Researcher: The target is protein ApaG from Gammaproteobacteria: MSDYQIKVDIKTEYLPRQSEPRKQQYAFAYHIAIANQGSESAQLISRHWIIIDGNQARQEVKGQGVVGEQPLITPGETFRYSSGVILETEVGTMSGTYHMLSETGTPFDAPIPTFLLAIPNAVH

The starting binder is: SNKEERVKLLIDLILYANLLTARALNKQLKKAIGEEKAEEVKKEMEKVAAEIWAVIESPNATIEDLKKMLRKAERMADKLERLIEENQ

Co-folded model of the target and the binder:
């Protein structure tokens, strides 16, 4: 599916106020930009997340849309949203897939690159 | 702005929904109050988490709707903290 060019960029943020380390609760925000670099409009239909914590525990999250939206992203447009996650460890990773539908009705996957979640100074 | 406030409320709500369905919290609750009582509280936690997701996913939810749901999530979290602390 080389004709569909969806670029996913992620920025993360540790949330100390919503965290409780003594209970092994580490909260993070992640801010996502989904850019349509292709020539066709594409609609985000659903998401699939894989979350791996510092103890190698795996969680999966599947759901329709993102934050209550199934945006239609036109060529050259970037859709932005923010969400959050709680890990039991100071570090972990997220990766996954957005399931997309092109304007011509063709389903395709937009991979979400693996990104790190870490509290400050947890990674050397 | 109202857009910035909305984003902050949504993130807080998402974090509470994650907390209320976390395996570690369920384990702590079972240790604190036993399996039968923990199962009853877990059903309540799941109901509140589902209500959070319903509000988050509603395109017509107002800032006040989000704040109201956040107050409910905070009350549930406070209840859970007290239940766990009673068994220290």
């Amino acid at each position: 599916m080389s004709d569909y060019q969806i670029k996913v960029d992620i920025k993360t943020e540790y949330l100390p106020r919503q965290s409780e380390p003594r209970k092994q609760q580490y909260a993070f925000a992640y801010h996502i930009a989904i850019a349509n670099q292709g020539s066709e409009s594409a609609q985000l239909i659903s998401r699939h997340w894989i979350i791996i914590d510092g103890n190698q525990a795996r969680q999966e999250v599947k759901g329709q849309g993102v934050v209550g939206e199934q945006p239609l992203i036109t060529p050259g447009e970037t859709f932005r949203y923010s969400s959050g996650v709680i890990l039991e460890t100071e570090v972990g990773t997220m990766s996954g897939t957005y399931h997309m539908l092109s304007e011509t009705g063709t389903p395709f996957d937009a991979p979400i690159p693996t990104f790190l979640l870490a509290i400050p100074n947890a990674v050397h | 702005s109202n857009k910035e406030e909305r984003v902050k409320l949504l993130i807080d709500l998402i974090l509470y929904a994650n907390l209320l369905t976390a395996r570690a919290l369920n384990k702590q609750l079972k240790k604190a109050i036993g399996e039968e009582k923990a199962e009853e509280v877990k059903k309540e936690m799941e109901k509140v988490a589902a209500e959070i997701w319903a509000v988050i996913e509603s395109p017509n939810a107002t800032i006040e709707d989000l704040k109201k749901m956040l107050r409910k999530a905070e009350r549930m979290a406070d209840k859970l903290e007290r239940l766990i602390e009673e068994n220290q």

Modeller: Every structure and binding outcome here is computed rather than measured.

Researcher: The first candidate combines D12A and E81W. Binder Asp12, in helix 1, hydrogen-bonds to target Gln18, while binder Glu81, in helix 4, sits near the like-charged target Glu20. What is the binding consequence?

Modeller: A large predicted decline, so the start remains the working design. The candidate has no reliable bound pose. The lost hydrogen bond or the bulky tryptophan could be responsible.

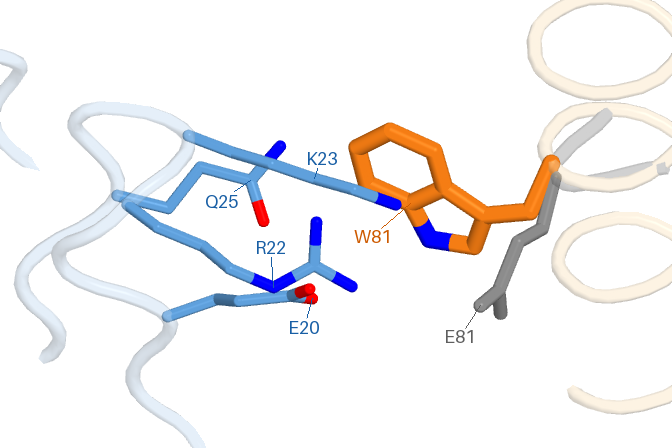
E81W overlaid on the earlier pose, with the old side chain gray, the new one orange, and target Glu20, Arg22, Lys23 and Gln25 blue. Throughout, dashed lines are the polar contacts of just the one model drawn; some don't hold up in repeat predictions, and the text doesn't count them.

Researcher: Binder Asn18, in helix 1, rests against target Ile86. Would N18H strengthen the grip?

Modeller: Yes, predicted binding strengthens, and the change is kept. Histidine hydrogen-bonds to the backbone of target Gly84 and lies against Val85 and Ile86, so a flat ring with polar atoms seems to suit this strand. Elsewhere, binder Arg23 and Ile56 gain backbone hydrogen bonds with target Glu88 and Gly68 respectively, and binder Glu57 gains a salt bridge with target Arg47. Binder Ile11 loses contact with target Ser82.

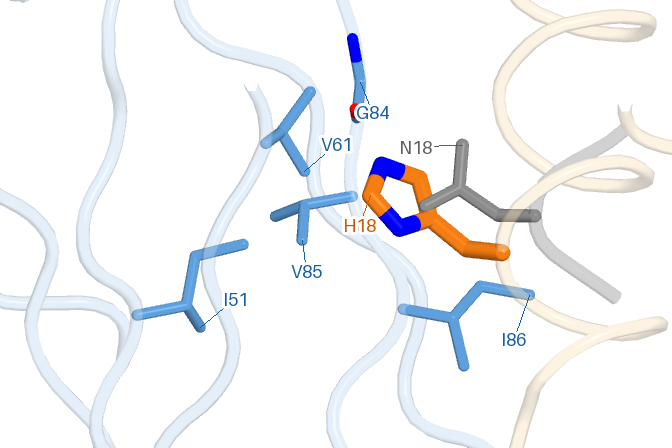
N18H beside target Gly84, Val85 and Ile86.

Researcher: Binder Glu57, in helix 3, has that salt bridge, and binder Glu81 now forms one with target Lys23. How do E57R and E81L together affect recognition?

Modeller: Predicted recognition suffers badly, and both are dropped. No dependable pose emerges. The likely cause is that both salt bridges lose their acid, and the new arginine would face the positive target Arg47.

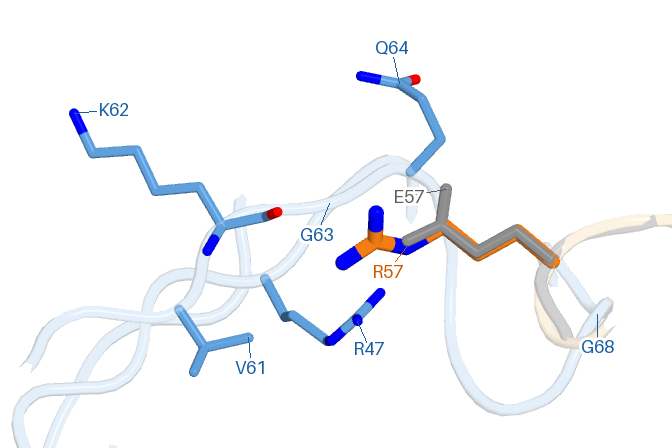
E57R overlaid on the earlier pose, near target Arg47, Gly63 and Gly68.

Researcher: Binder Ala24, in helix 2, touches target Glu88 and shares a backbone hydrogen bond with it. Following A24T, plus E57N at the bridge to target Arg47, how does the binder compare?

Modeller: It is predicted to bind worse than the working design, so neither is kept. Threonine adds hydrogen bonds to target Gln24 and Glu88, while asparagine holds Arg47 by a hydrogen bond only. Losing the charge pair may outweigh the gains, though neither change is tested alone.

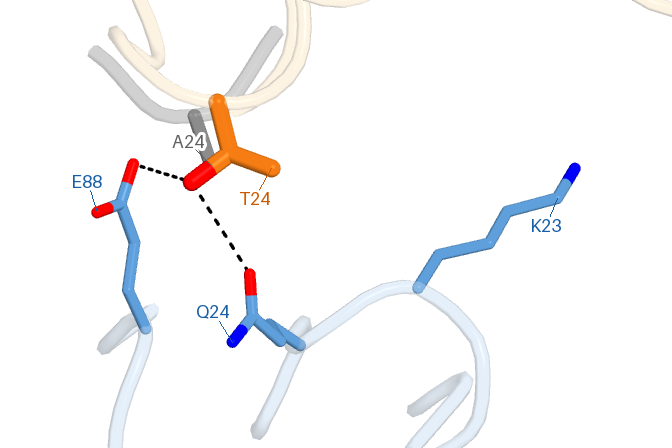
A24T beside target Lys23, Gln24 and Glu88.

Researcher: Binder Leu15, in helix 1, nestles among target Gln18, Ala27, Gly84, Val85 and Ile86. In brief, what does L15W do to binding?

Modeller: A steep predicted decline, so leucine stays. The binder cannot be placed with confidence, probably because tryptophan is too large for this site.

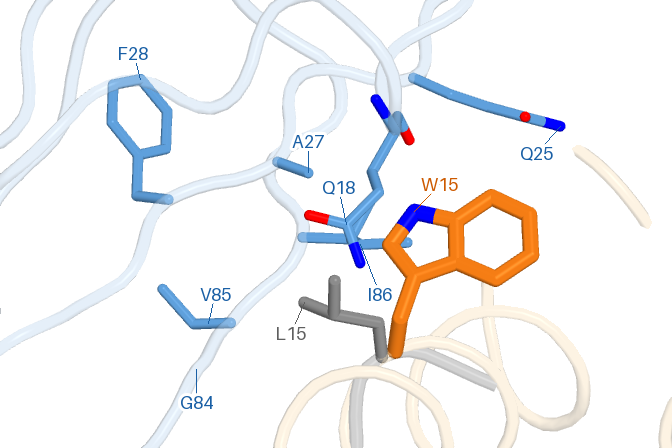
L15W overlaid on the earlier pose, among target Gln18, Ala27, Gly84 and Ile86.

Researcher: Would A24S, where the binder's alanine meets target Glu88, tighten the grip?

Modeller: No, predicted binding stays roughly where it was, and alanine remains. Serine keeps the backbone hydrogen bond and adds another to Glu88, which may only repay the cost of taking polar groups out of water.

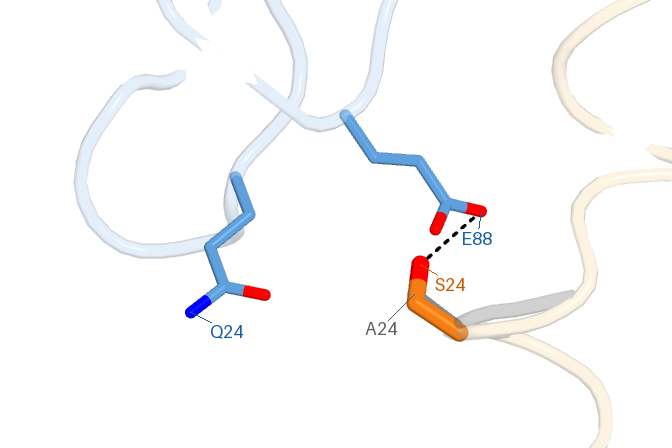
A24S beside target Gln24 and Glu88.

Researcher: Binder Gln28, in helix 2, only grazes target Lys23. Could you explain the effect of Q28R on recognition?

Modeller: Predicted recognition improves, and Arg28 joins the working design. It lies against target Lys23 despite their like charges. Contact between the long side chains may outweigh the repulsion.

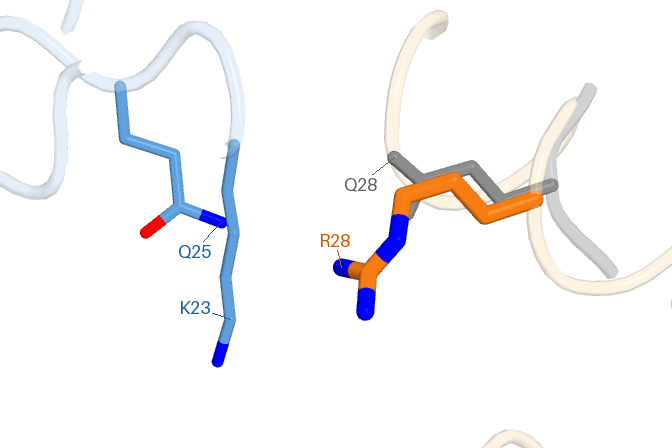
Q28R near target Lys23 and Gln25.

Researcher: Binder Ala22, in a loop, brushes target Glu88, while binder Lys27, in helix 2, has no lasting target contact. After A22S and K27R, how does binding compare?

Modeller: The candidate is predicted to bind better, and both changes carry forward. The serine has no steady partner on the target, but the arginine hydrogen-bonds to target Gln24 and forms a salt bridge with Glu88. Binder Arg23 loses its backbone bond to that glutamate. Arginine's broad charged tip can engage two partners, a plausible benefit, although the serine may contribute too.

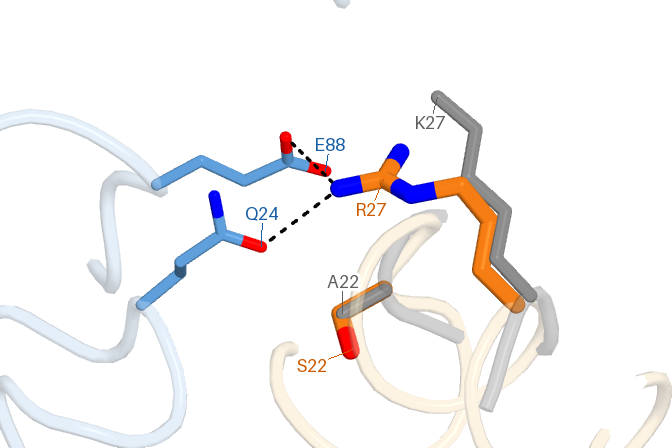
K27R and A22S with target Gln24 and Glu88.

Researcher: Binder Arg28 lies against target Lys23. How would you sum up R28Y?

Modeller: A large decline in predicted binding, so arginine stays. Tyrosine still contacts Lys23 and adds a hydrogen bond to the backbone of target Arg22. These contacts do not explain the loss.

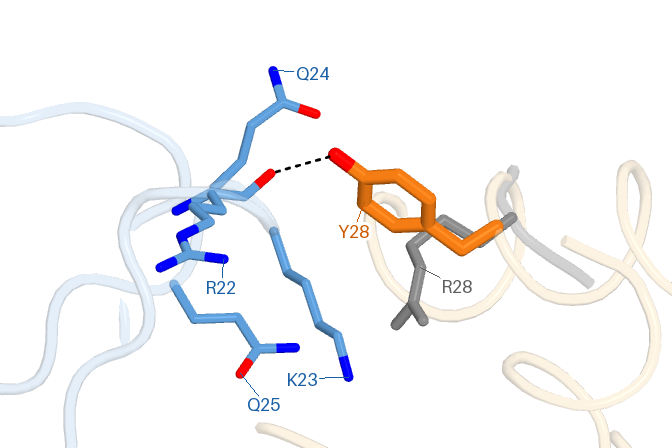
R28Y beside target Arg22, Lys23, Gln24 and Gln25.

Researcher: Binder Leu15 still spans its patch around target Ala27 and Val85, and binder Trp53, in helix 3, skims target Arg47 and Val61. Would L15V with W53S strengthen the grip?

Modeller: No, the predicted grip weakens greatly, and both are dropped. Valine reaches only target Ala27 and Ile86, and serine makes no stable contact. Other contacts rearrange, with some new packing but the loss of hydrogen bonds to target Gln24 and Gly68. Valine may be too short, though removing tryptophan could also matter.

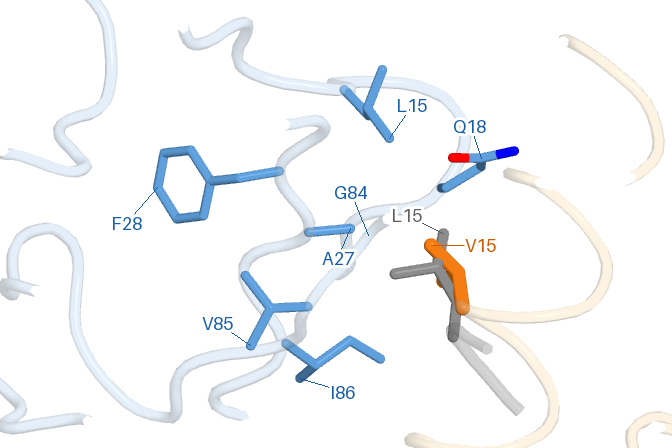
L15V among target Gln18, Ala27, Val85 and Ile86.

Researcher: How does L15A alone, at that same binder leucine, affect recognition?

Modeller: Modelled recognition suffers severely, and leucine is retained. No convincing pose is found. With larger and smaller replacements both faring poorly, the site appears to need a side chain of about leucine's size and shape.

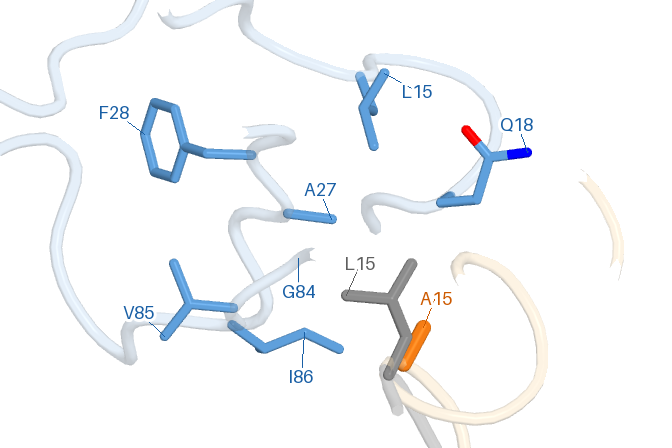
L15A with target Gln18, Ala27, Gly84 and Ile86.

Researcher: Binder Arg23, in helix 2, now forms a salt bridge with target Glu88. Binder Glu57 pairs with target Arg47 and touches Gly63. Following R23V and E57P, how does the candidate compare?

Modeller: It is expected to bind far worse, so neither is adopted. Its placement on the target is uncertain. Both changes remove a charged partner, and proline may also distort helix 3.

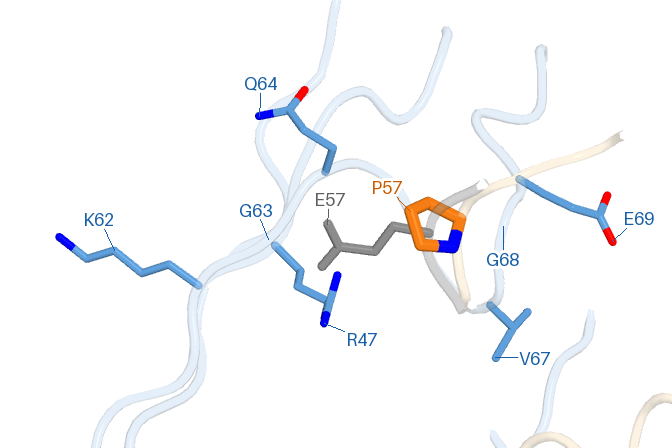
E57P overlaid on the earlier pose, near target Arg47, Gly63 and Gly68.

Researcher: Binder Leu10, in helix 1, contacts target Val67, and binder Pro59, in a loop, just reaches target Gly68. What is the consequence of L10V with P59V?

Modeller: A sharp predicted decline, leaving the working design unchanged. Each valine keeps its predecessor's contact, so the contacts offer no explanation. Valine's lower preference for helices, or a looser loop without proline, might be involved.

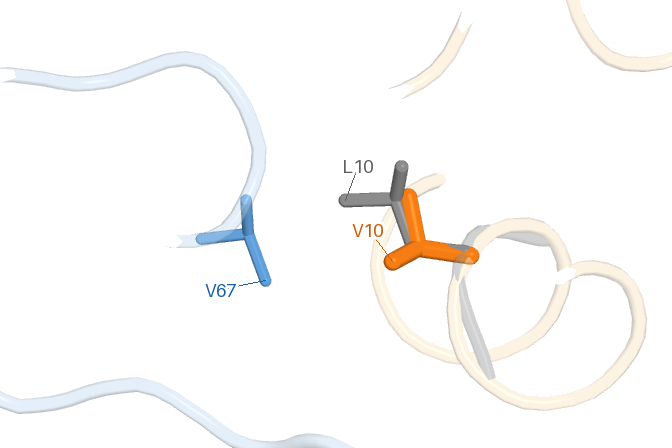
L10V beside target Val67.

Researcher: Binder Ile11, in helix 1, sits against target Ser82 and Ser83 in the working design. Would I11T improve the hold?

Modeller: No, the predicted hold is much weaker, so isoleucine stays. Threonine has no persistent target contact, and binder Leu10 comes away from target Val67. Even opposite serines, nonpolar bulk seems more useful here than a hydroxyl.

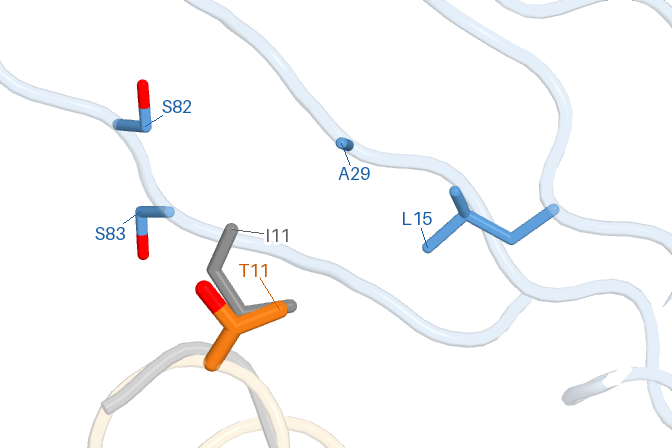
I11T near target Ala29, Ser82 and Ser83.

Researcher: Binder Ile14, also in helix 1, lies over target Ser83 and Gly84. What does I14A mean for recognition?

Modeller: Predicted recognition improves, and the change is kept. Alanine touches only Gly84. It favors helices, and its small size may let helix 1 settle more comfortably against the strand, though the contacts alone do not show why it helps.

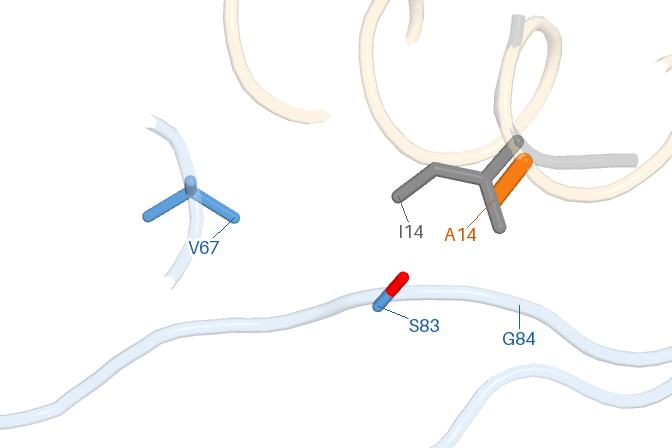
I14A with target Val67, Ser83 and Gly84.

Researcher: Binder Ile56, in helix 3, hydrogen-bonds to target Gly68, backbone to backbone. How does the binder compare after I56N?

Modeller: It is predicted to bind comparably, and isoleucine remains. Asparagine makes the same bond, presumably because that bond uses no side-chain atoms.

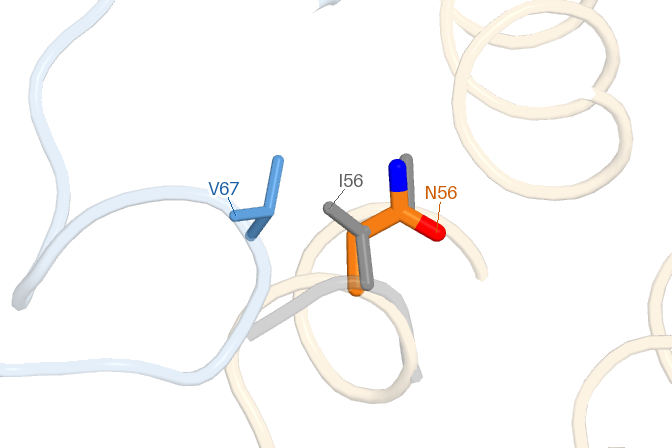
I56N near target Val67.

Researcher: Binder Ser58, in a loop, has only glancing contact with target Gly68. What effect does S58N have on binding?

Modeller: None to speak of in the prediction, so serine stays. Asparagine meets Gly68 just as lightly, suggesting that neither side chain contributes much.

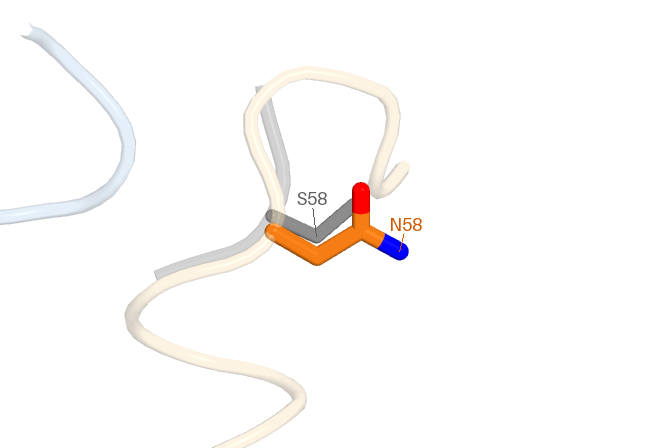
S58N, with no target residue close enough to be drawn.

Researcher: Which design is best overall?

Modeller: The one carrying I14A, N18H, A22S, K27R and Q28R. It has a confidently modelled interface and is predicted to bind far better than the start. Its sequence is: SNKEERVKLLIDLALYAHLLTSRALNRRLKKAIGEEKAEEVKKEMEKVAAEIWAVIESPNATIEDLKKMLRKAERMADKLERLIEENQ

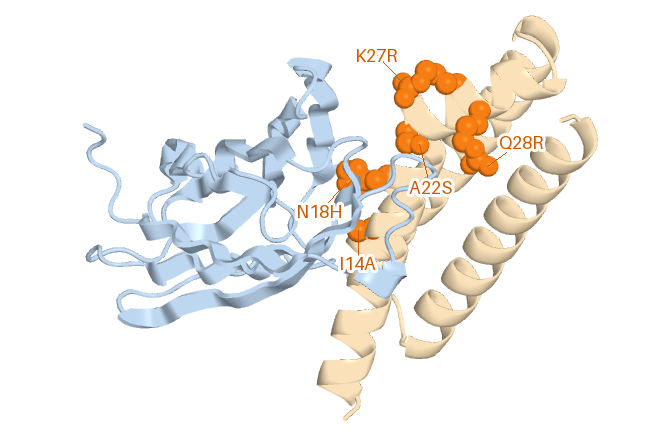
The whole final complex, with the target pale blue, the binder pale orange and the side chains that differ from the start as orange spheres.

Researcher: What does this target want from a binder?

Modeller: The predictions favor a closely fitted helix 1 along the target strand from Ser82 to Ile86. On the binder, that means nonpolar bulk at Ile11, a small residue at 14, leucine at 15 and a histidine ring at 18. Nearby, binder Leu10, Leu19 and Trp53 contact target Val67, Gln25 and Val61 respectively, though their separate contributions are untested.

Around that core, the predictions favor charged side chains: binder Arg27 reaching target Gln24 and Glu88, binder Glu57 paired with target Arg47, and binder Arg28 and Glu81 beside target Lys23. Binder positions 24 and 56 make backbone hydrogen bonds and tolerate serine and asparagine respectively.

The predictions argue against resizing binder Leu15, putting threonine at 11 or putting tyrosine at 28. Every candidate that replaces Glu57 or Glu81 also fares worse, although each carries a second change. An extra hydrogen bond alone does not ensure better predicted binding.